Q: A tryptophan stands out among the leucines of a greasy helix in this target. What is the protein, and what binder do we start from?

A: It is the antimicrobial peptide 1-like protein of Cryptomeria japonica, paired with a helical minibinder. Nothing is measured in a lab: structures and outcomes alike are computed.

Q: For reference, the target reads: MKKTNALKYIGVLLVWLLFLKPSVGSHFTVWSGPGCNTQAFRYSDCGCSNFSFQAGYEFVYEGQSAFVYSAPSCQGTADAQFDNSASGCTGIPWSSVFIQCS

The starting binder reads: SSMEEKYNSLPPELQEIYKNGQEVINSSGLSEEEKKEKEERLIKLYSMVKDMMENGFSLEEIAMILIMMLFQ

Predicted structure:
Amino acid sequence: MKKTNALKYIGVLLVWLLFLKPSVGSHFTVWSGPGCNTQAFRYSDCGCSNFSFQAGYEFVYEGQSAFVYSAPSCQGTADAQFDNSASGCTGIPWSSVFIQCS
Amino acid sequence: SSMEEKYNSLPPELQEIYKNGQEVINSSGLSEEEKKEKEERLIKLYSMVKDMMENGFSLEEIAMILIMMLFQ
Repeated sequence: MKKTNALKYIGVLLVWLLFLKPSVGSHFTVWSGPGCNTQAFRYSDCGCSNFSFQAGYEFVYEGQSAFVYSAPSCQGTADAQFDNSASGCTGIPWSSVFIQCS
Repeated sequence: SSMEEKYNSLPPELQEIYKNGQEVINSSGLSEEEKKEKEERLIKLYSMVKDMMENGFSLEEIAMILIMMLFQ
């Protein structure tokens, strides 16, 4: 498959995700340094997200569970499942999260 | 703006297709508040794809993951 055609297909899929899979209330935040007081990145979309940081986390449960994976792109078996809010302000072993919307 | 900074961090091939997504949002008939929310989500989705590419996933693997996300 040519790179240009694959990129166009990805663009269409992202538009479909945008309109067919709205964000949920649950969200997962990760921090760039320990202490939960540094630069943060928040993930609230349904499905898989790769973590930009790994020095701390906070999951806020608002109806949707999350699964975390040591591999990127939610590959393999989840290391943990979150059905309630949780946090840790030191390094995490996870590279990705899957927020389950249905 | 913060969104322009995130856009500028995308590789050029993603920047081109991102503009098509912006046009879909702008043509959508949504309120201005809803359009702003969709644009914020769009840049996050493109950043996710950029991260997958940086982690060595092929475009075909990325497409399969996106399809999986659509059908759950």

Is binding better after the binder changes M52F and A63D?

A: Better, yes, as predicted. In the binder's third helix, Met52 only grazes target Asn50 and Ser73, whereas the broad Phe52 ring rests on target Cys48 and Ser73. In the fourth helix, Ala63 touches target Tyr9, while Asp63 meets target Leu13 and hydrogen-bonds to the Ile10 backbone. Binder Leu45 and Met48 also gain contacts. Neither change can take sole credit, and both enter the working design.

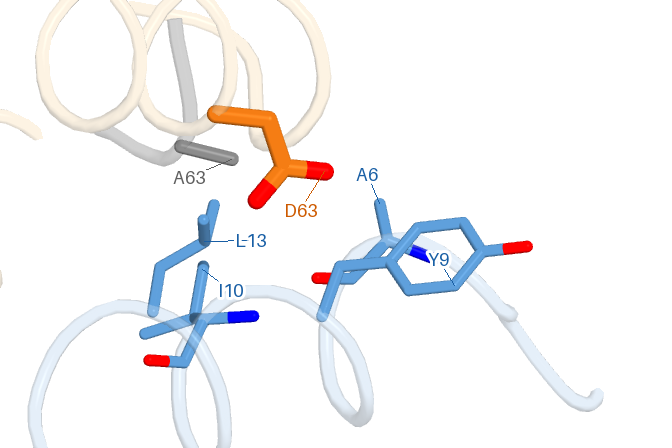
A63D near target Ala6, Tyr9, Ile10 and Leu13, with the old side chain gray, the new one orange and target residues blue. In every panel, a dashed line is a polar contact in that particular model; the description keeps to bonds found in a majority of the models.

Q: I'm tempted to drop L42I from the panel. Would that mean missing a better binder?

A: No, drop it; predicted binding declines. Either side chain in the third helix touches target Leu18, but neighboring binder Leu45 loses target Leu14. Isoleucine branches close to the backbone, which may disturb the helix's fit.

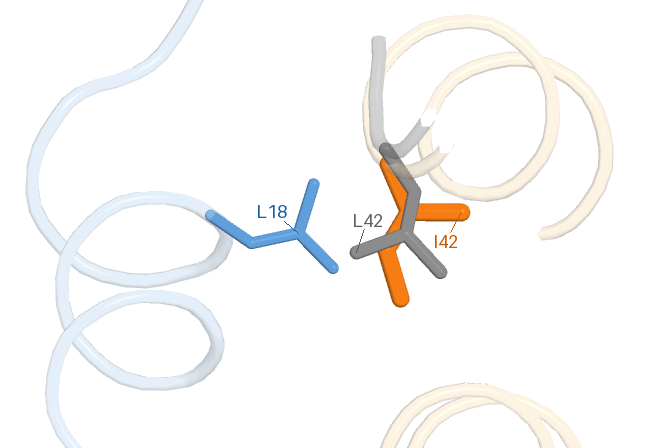
L42I beside target Leu18.

Q: Explain what I17V with N55T does to binding.

A: The pair impairs predicted binding. Ile17, in the second helix, leans on target Leu7, which the shorter valine hardly reaches. Asn55, in the third, hydrogen-bonds to target Ser73 and Gln75; threonine keeps only Ser73. Either loss could matter.

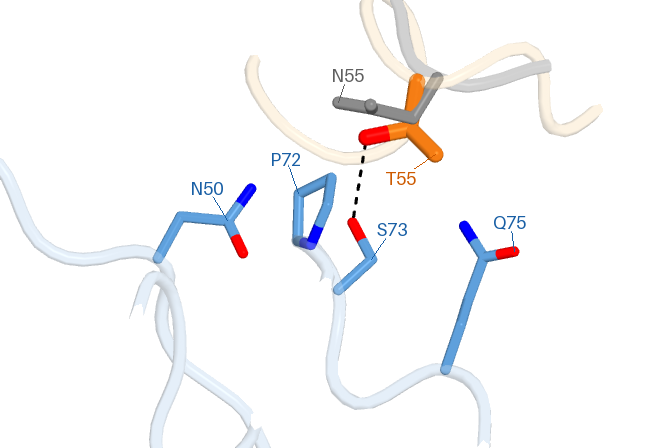
N55T near target Asn50, Pro72, Ser73 and Gln75.

Q: Does L14F improve binding?

A: No, it is predicted to be far worse. Leu14, in the binder's second helix, just brushes target Leu7, and phenylalanine makes fuller contact. Yet binder Leu30 loses target Phe19, and binder Asp51 its backbone bond to target Ser73. The ring may shift the overall fit.

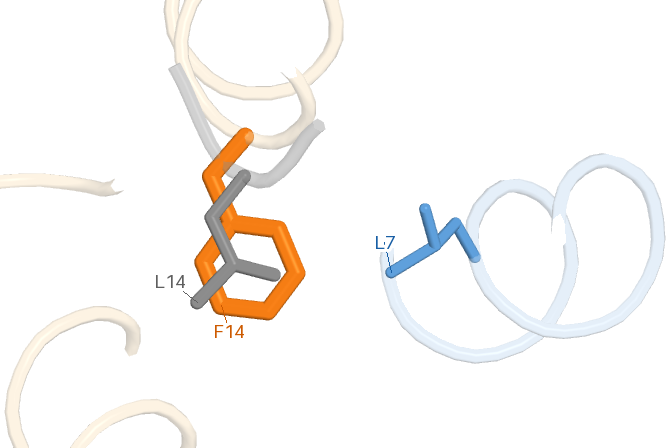
L14F beside target Leu7.

Q: Would skipping L14M with R41E cost me a better binder?

A: No, predicted binding falls sharply. Binder Leu14 is peripheral, but Arg41, in the third helix, hydrogen-bonds to target Ser23 and the Leu18 and Lys21 backbones, lies against Leu18 and Pro22, and forms a salt bridge with Asp45. Glutamate would plausibly repel that aspartate, though the variant has no reliable pose to check.

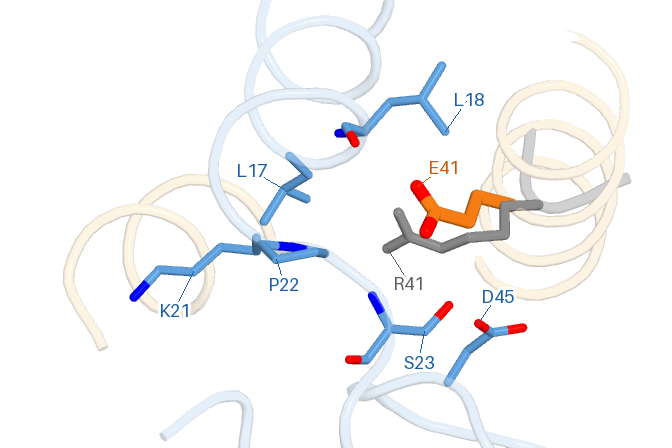
R41E laid onto the earlier design's pose, near target Leu18, Lys21, Pro22, Ser23 and Asp45.

Q: What do L30E and R41K do together?

A: They greatly impair predicted binding. Binder Leu30, in a loop, covers target Phe19, which glutamate scarcely touches. Lys41 keeps the positive charge but only the contact with target Leu18, perhaps because a single amino group cannot match arginine's spread of hydrogen bonds. The two effects cannot be separated.

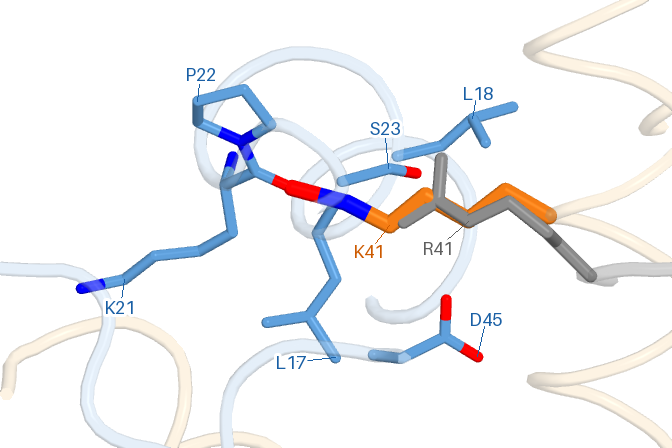
R41K near target Leu18, Lys21, Pro22, Ser23 and Asp45.

Q: Is binding better after K38G and F52M?

A: No, it is expected to be much worse, and the pose is uncertain. Binder Lys38, in the third helix, lies across target Leu18 and Phe19 and hydrogen-bonds to the Leu18 backbone. Glycine has no side chain for this and tends to loosen helices, while Met52 gives up the ring beside target Cys48.

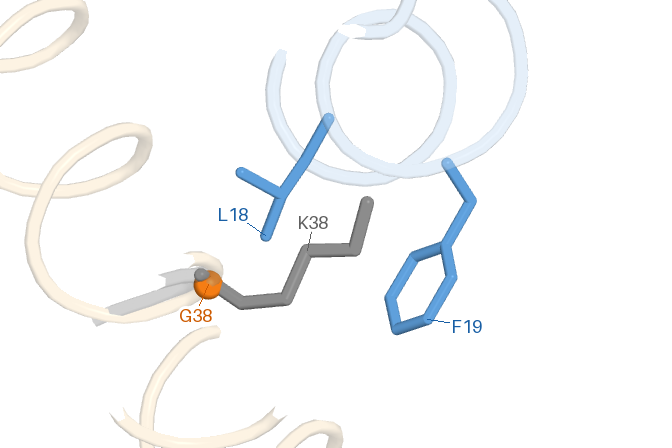
K38G laid onto the earlier design's pose, near target Leu18 and Phe19.

Q: If I leave out N55K, am I missing a better binder?

A: No, predicted binding drops steeply. Binder Asn55 bonds to target Ser73 and Gln75, but lysine finds no lasting partner, and binder Asp51 loses its bonds to target Asn50 and Ser73. Taken with the threonine variant, this suggests the spot suits a short amide.

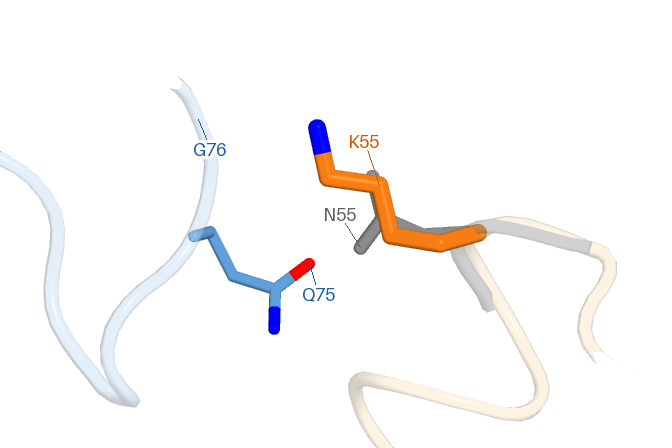
N55K near target Gln75 and Gly76, with the old binder laid onto the new pose.

Q: Explain the effect of R41Q.

A: It severely weakens predicted binding. Glutamine only skims target Leu18 and Pro22, with none of arginine's hydrogen bonds or its salt bridge. Binder Ser28 and Leu30 also lose target Phe19. Polarity alone seems insufficient here.

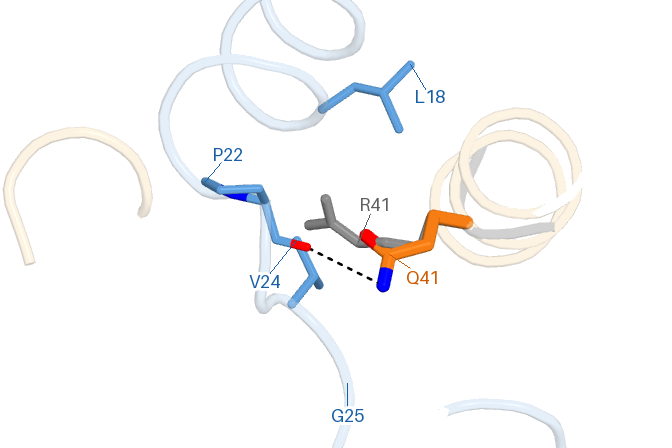
R41Q near target Leu18, Pro22, Val24 and Gly25, with the old binder laid onto the new pose.

Q: Is binding better with L70F?

A: No, the prediction is far worse. Leu70, in the binder's fourth helix, nestles against target Trp16 and Leu17 and makes a backbone hydrogen bond to Lys21. A rigid ring may not fit there, but no dependable pose emerges to show it.

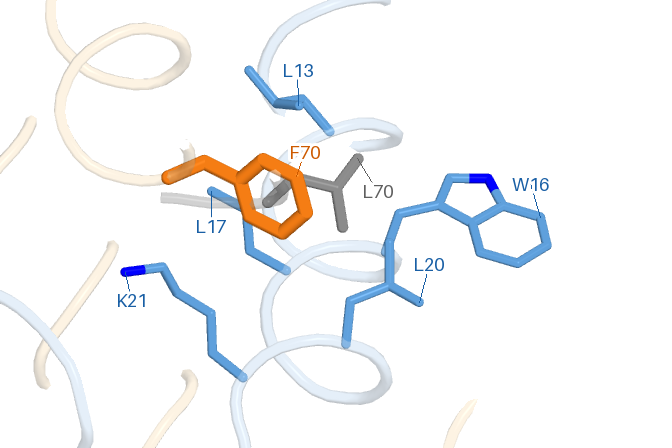
L70F near target Leu13, Trp16, Leu17, Leu20 and Lys21.

Q: Suppose I drop R41L. Do I lose a better binder?

A: No, predicted binding declines greatly, and the binder's placement is unclear. Leucine could in principle touch target Leu18, but it cannot supply arginine's bonds to the target backbone or pair with Asp45.

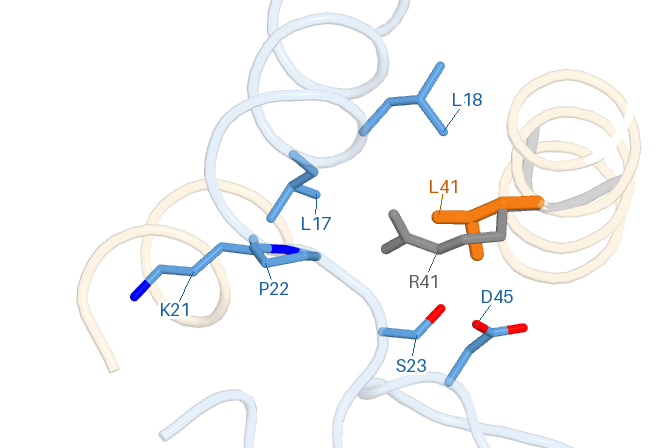
R41L laid onto the earlier design's pose, near target Leu18, Lys21, Pro22, Ser23 and Asp45.

Q: How do L42T and M48Q affect binding?

A: They badly impair it in the prediction, leaving no trustworthy pose. In the binder's third helix, Leu42 meets target Leu18, and Met48 covers target Gly47 and Cys48. Both replacements are polar and probably suit these nonpolar contacts less well, though either could be responsible.

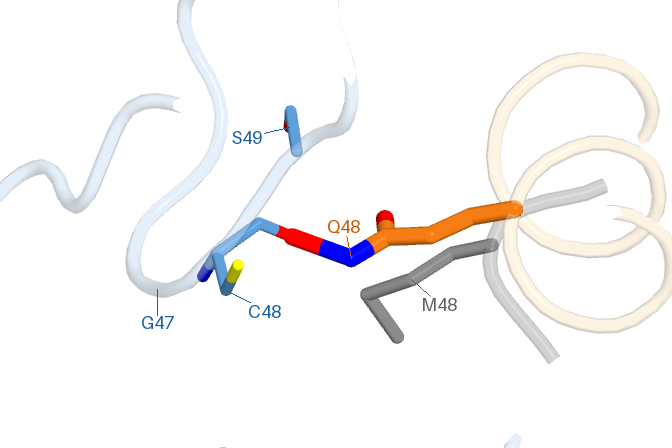
M48Q near target Gly47, Cys48 and Ser49.

Q: Is binding better after I25V and R41E?

A: No, it is modelled as much worse. In the binder's second helix, Ile25 touches target Leu18, whereas Val25 touches Phe19. Glu41 holds only target Ser23, losing the backbone bonds and salt bridge. That echoes the other Arg41 replacements, but valine's share is unknown.

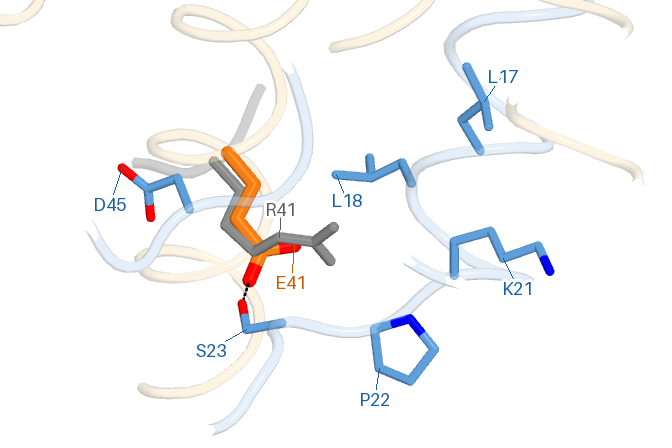
R41E near target Leu18, Lys21, Pro22, Ser23 and Asp45.

Q: I'm inclined to cut M48V. Would a better binder go with it?

A: No, predicted binding falls a long way. Binder Met48 reaches target Gly47 and Cys48, while valine makes no stable contact, and binder Asp51 loses its bonds to target Asn50 and Ser73. With the glutamine variant, this suggests a need for both length and nonpolar character.

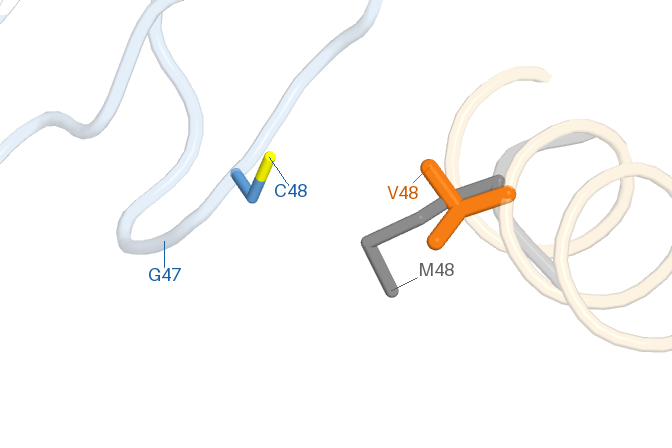
M48V near target Gly47 and Cys48.

Q: Explain what Y46F does.

A: It impairs predicted binding. Either ring in the third helix sits on target Leu14, and the removed hydroxyl has no evident target partner. Farther off, bonds to target Ser73 and Gln75 disappear, but the local contacts don't explain why.

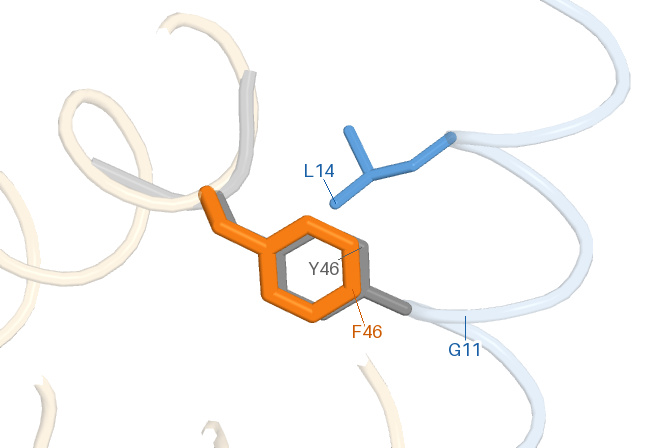
Y46F near target Gly11 and Leu14.

Q: Do F52V and L70K make binding better?

A: No, far worse by prediction, with no convincing pose. Val52 is much smaller than the ring that meets target Cys48 and Ser73, and Lys70 would bring a charge to greasy target Trp16 and Leu17. Both are plausible causes.

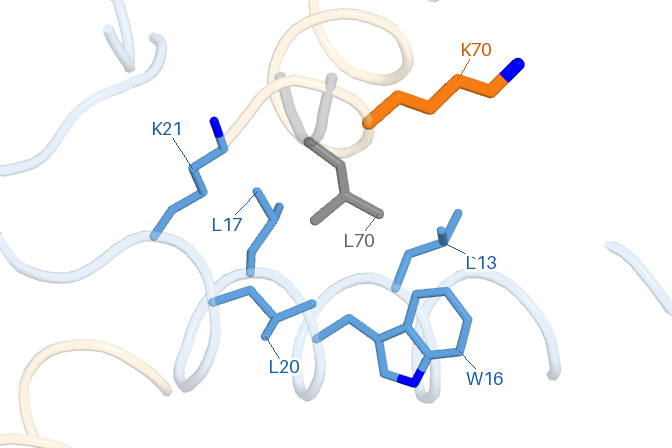
L70K laid onto the earlier design's pose, near target Leu13, Trp16, Leu17, Leu20 and Lys21.

Q: Would omitting M69L with L70F mean missing a better binder?

A: No, expected binding drops heavily, and the pose is unresolved. Binder Met69, in the fourth helix, spans target Leu17, Gly47, Phe98 and Cys101, which a shorter, branched leucine may not manage. L70F already fares badly alone, however, so M69L cannot be judged.

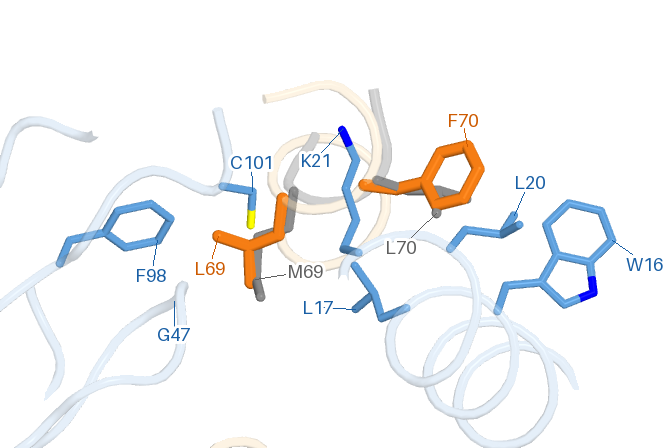
M69L and L70F laid onto the earlier design's pose, near target Trp16, Leu17, Gly47, Phe98 and Cys101.

Q: What does L59V do to binding?

A: It strongly impairs predicted binding. Leu59, early in the binder's fourth helix, fits against target Ala6, Leu7 and Ile10. Valine may be too short to fill that space, though the variant cannot be placed with confidence.

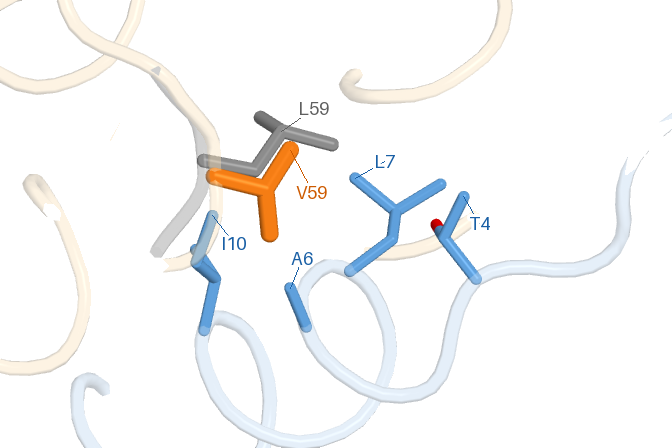
L59V laid onto the earlier design's pose, near target Thr4, Ala6, Leu7 and Ile10.

Q: Is binding better after K44R?

A: Yes, it is predicted to be far better, and the change joins the working design. Lysine and arginine at this third-helix position both form a salt bridge with target Asp45, while binder Arg41 now gives up its own. Binder Met69 gains target Cys46, and binder Leu70 gains target Leu13. Arginine's broad charged tip may hold the aspartate better, though the contacts don't fully explain so large a gain.

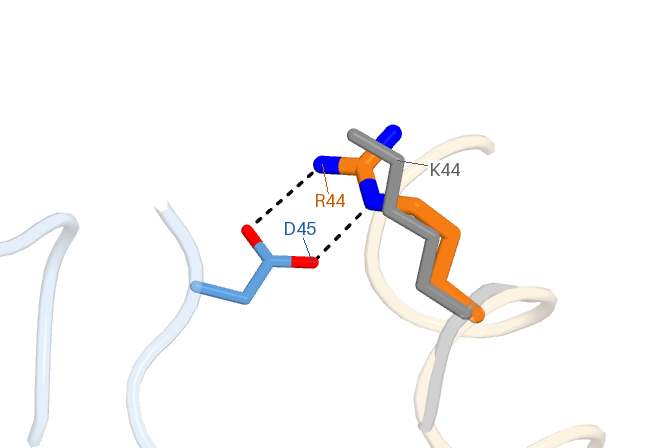
K44R beside target Asp45.

Q: Which design comes out best overall?

A: The one carrying K44R, M52F and A63D. Its modelled interface is confident, and its predicted binding is far better than at the start.

Its sequence is: SSMEEKYNSLPPELQEIYKNGQEVINSSGLSEEEKKEKEERLIRLYSMVKDFMENGFSLEEIDMILIMMLFQ

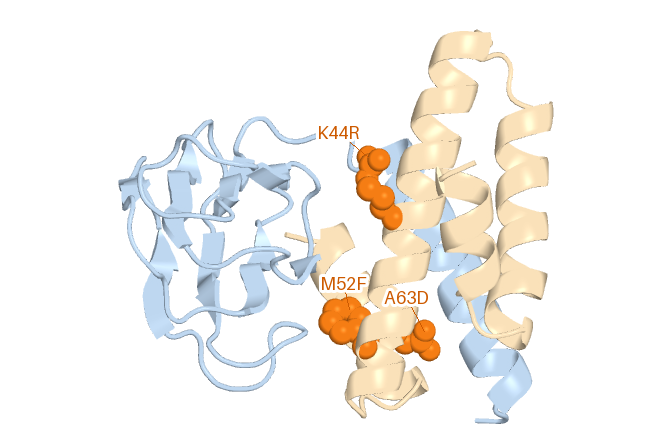
The final complex, with the target pale blue, the binder pale orange and side chains that differ from the start as orange spheres.

Q: So what does this target want from a binder?

A: The predictions favor nonpolar cover along the target's helix, from Ala6 to Phe19, including leucines at binder positions 42, 59 and 70, along with Tyr46. They also favor a long, nonpolar Met48 over target Gly47 and Cys48. Phe52 and Asp63 are supported only as a pair.

Around that core, they favor binder Arg41 bonding to the target backbone, Arg44 facing target Asp45, and Asn55 bonding to target Ser73 and Gln75. They argue against replacing binder Arg41, putting valine at 48 or 59, or adding rings at 14 or 70. Even a swap between similar side chains can lower predicted binding here.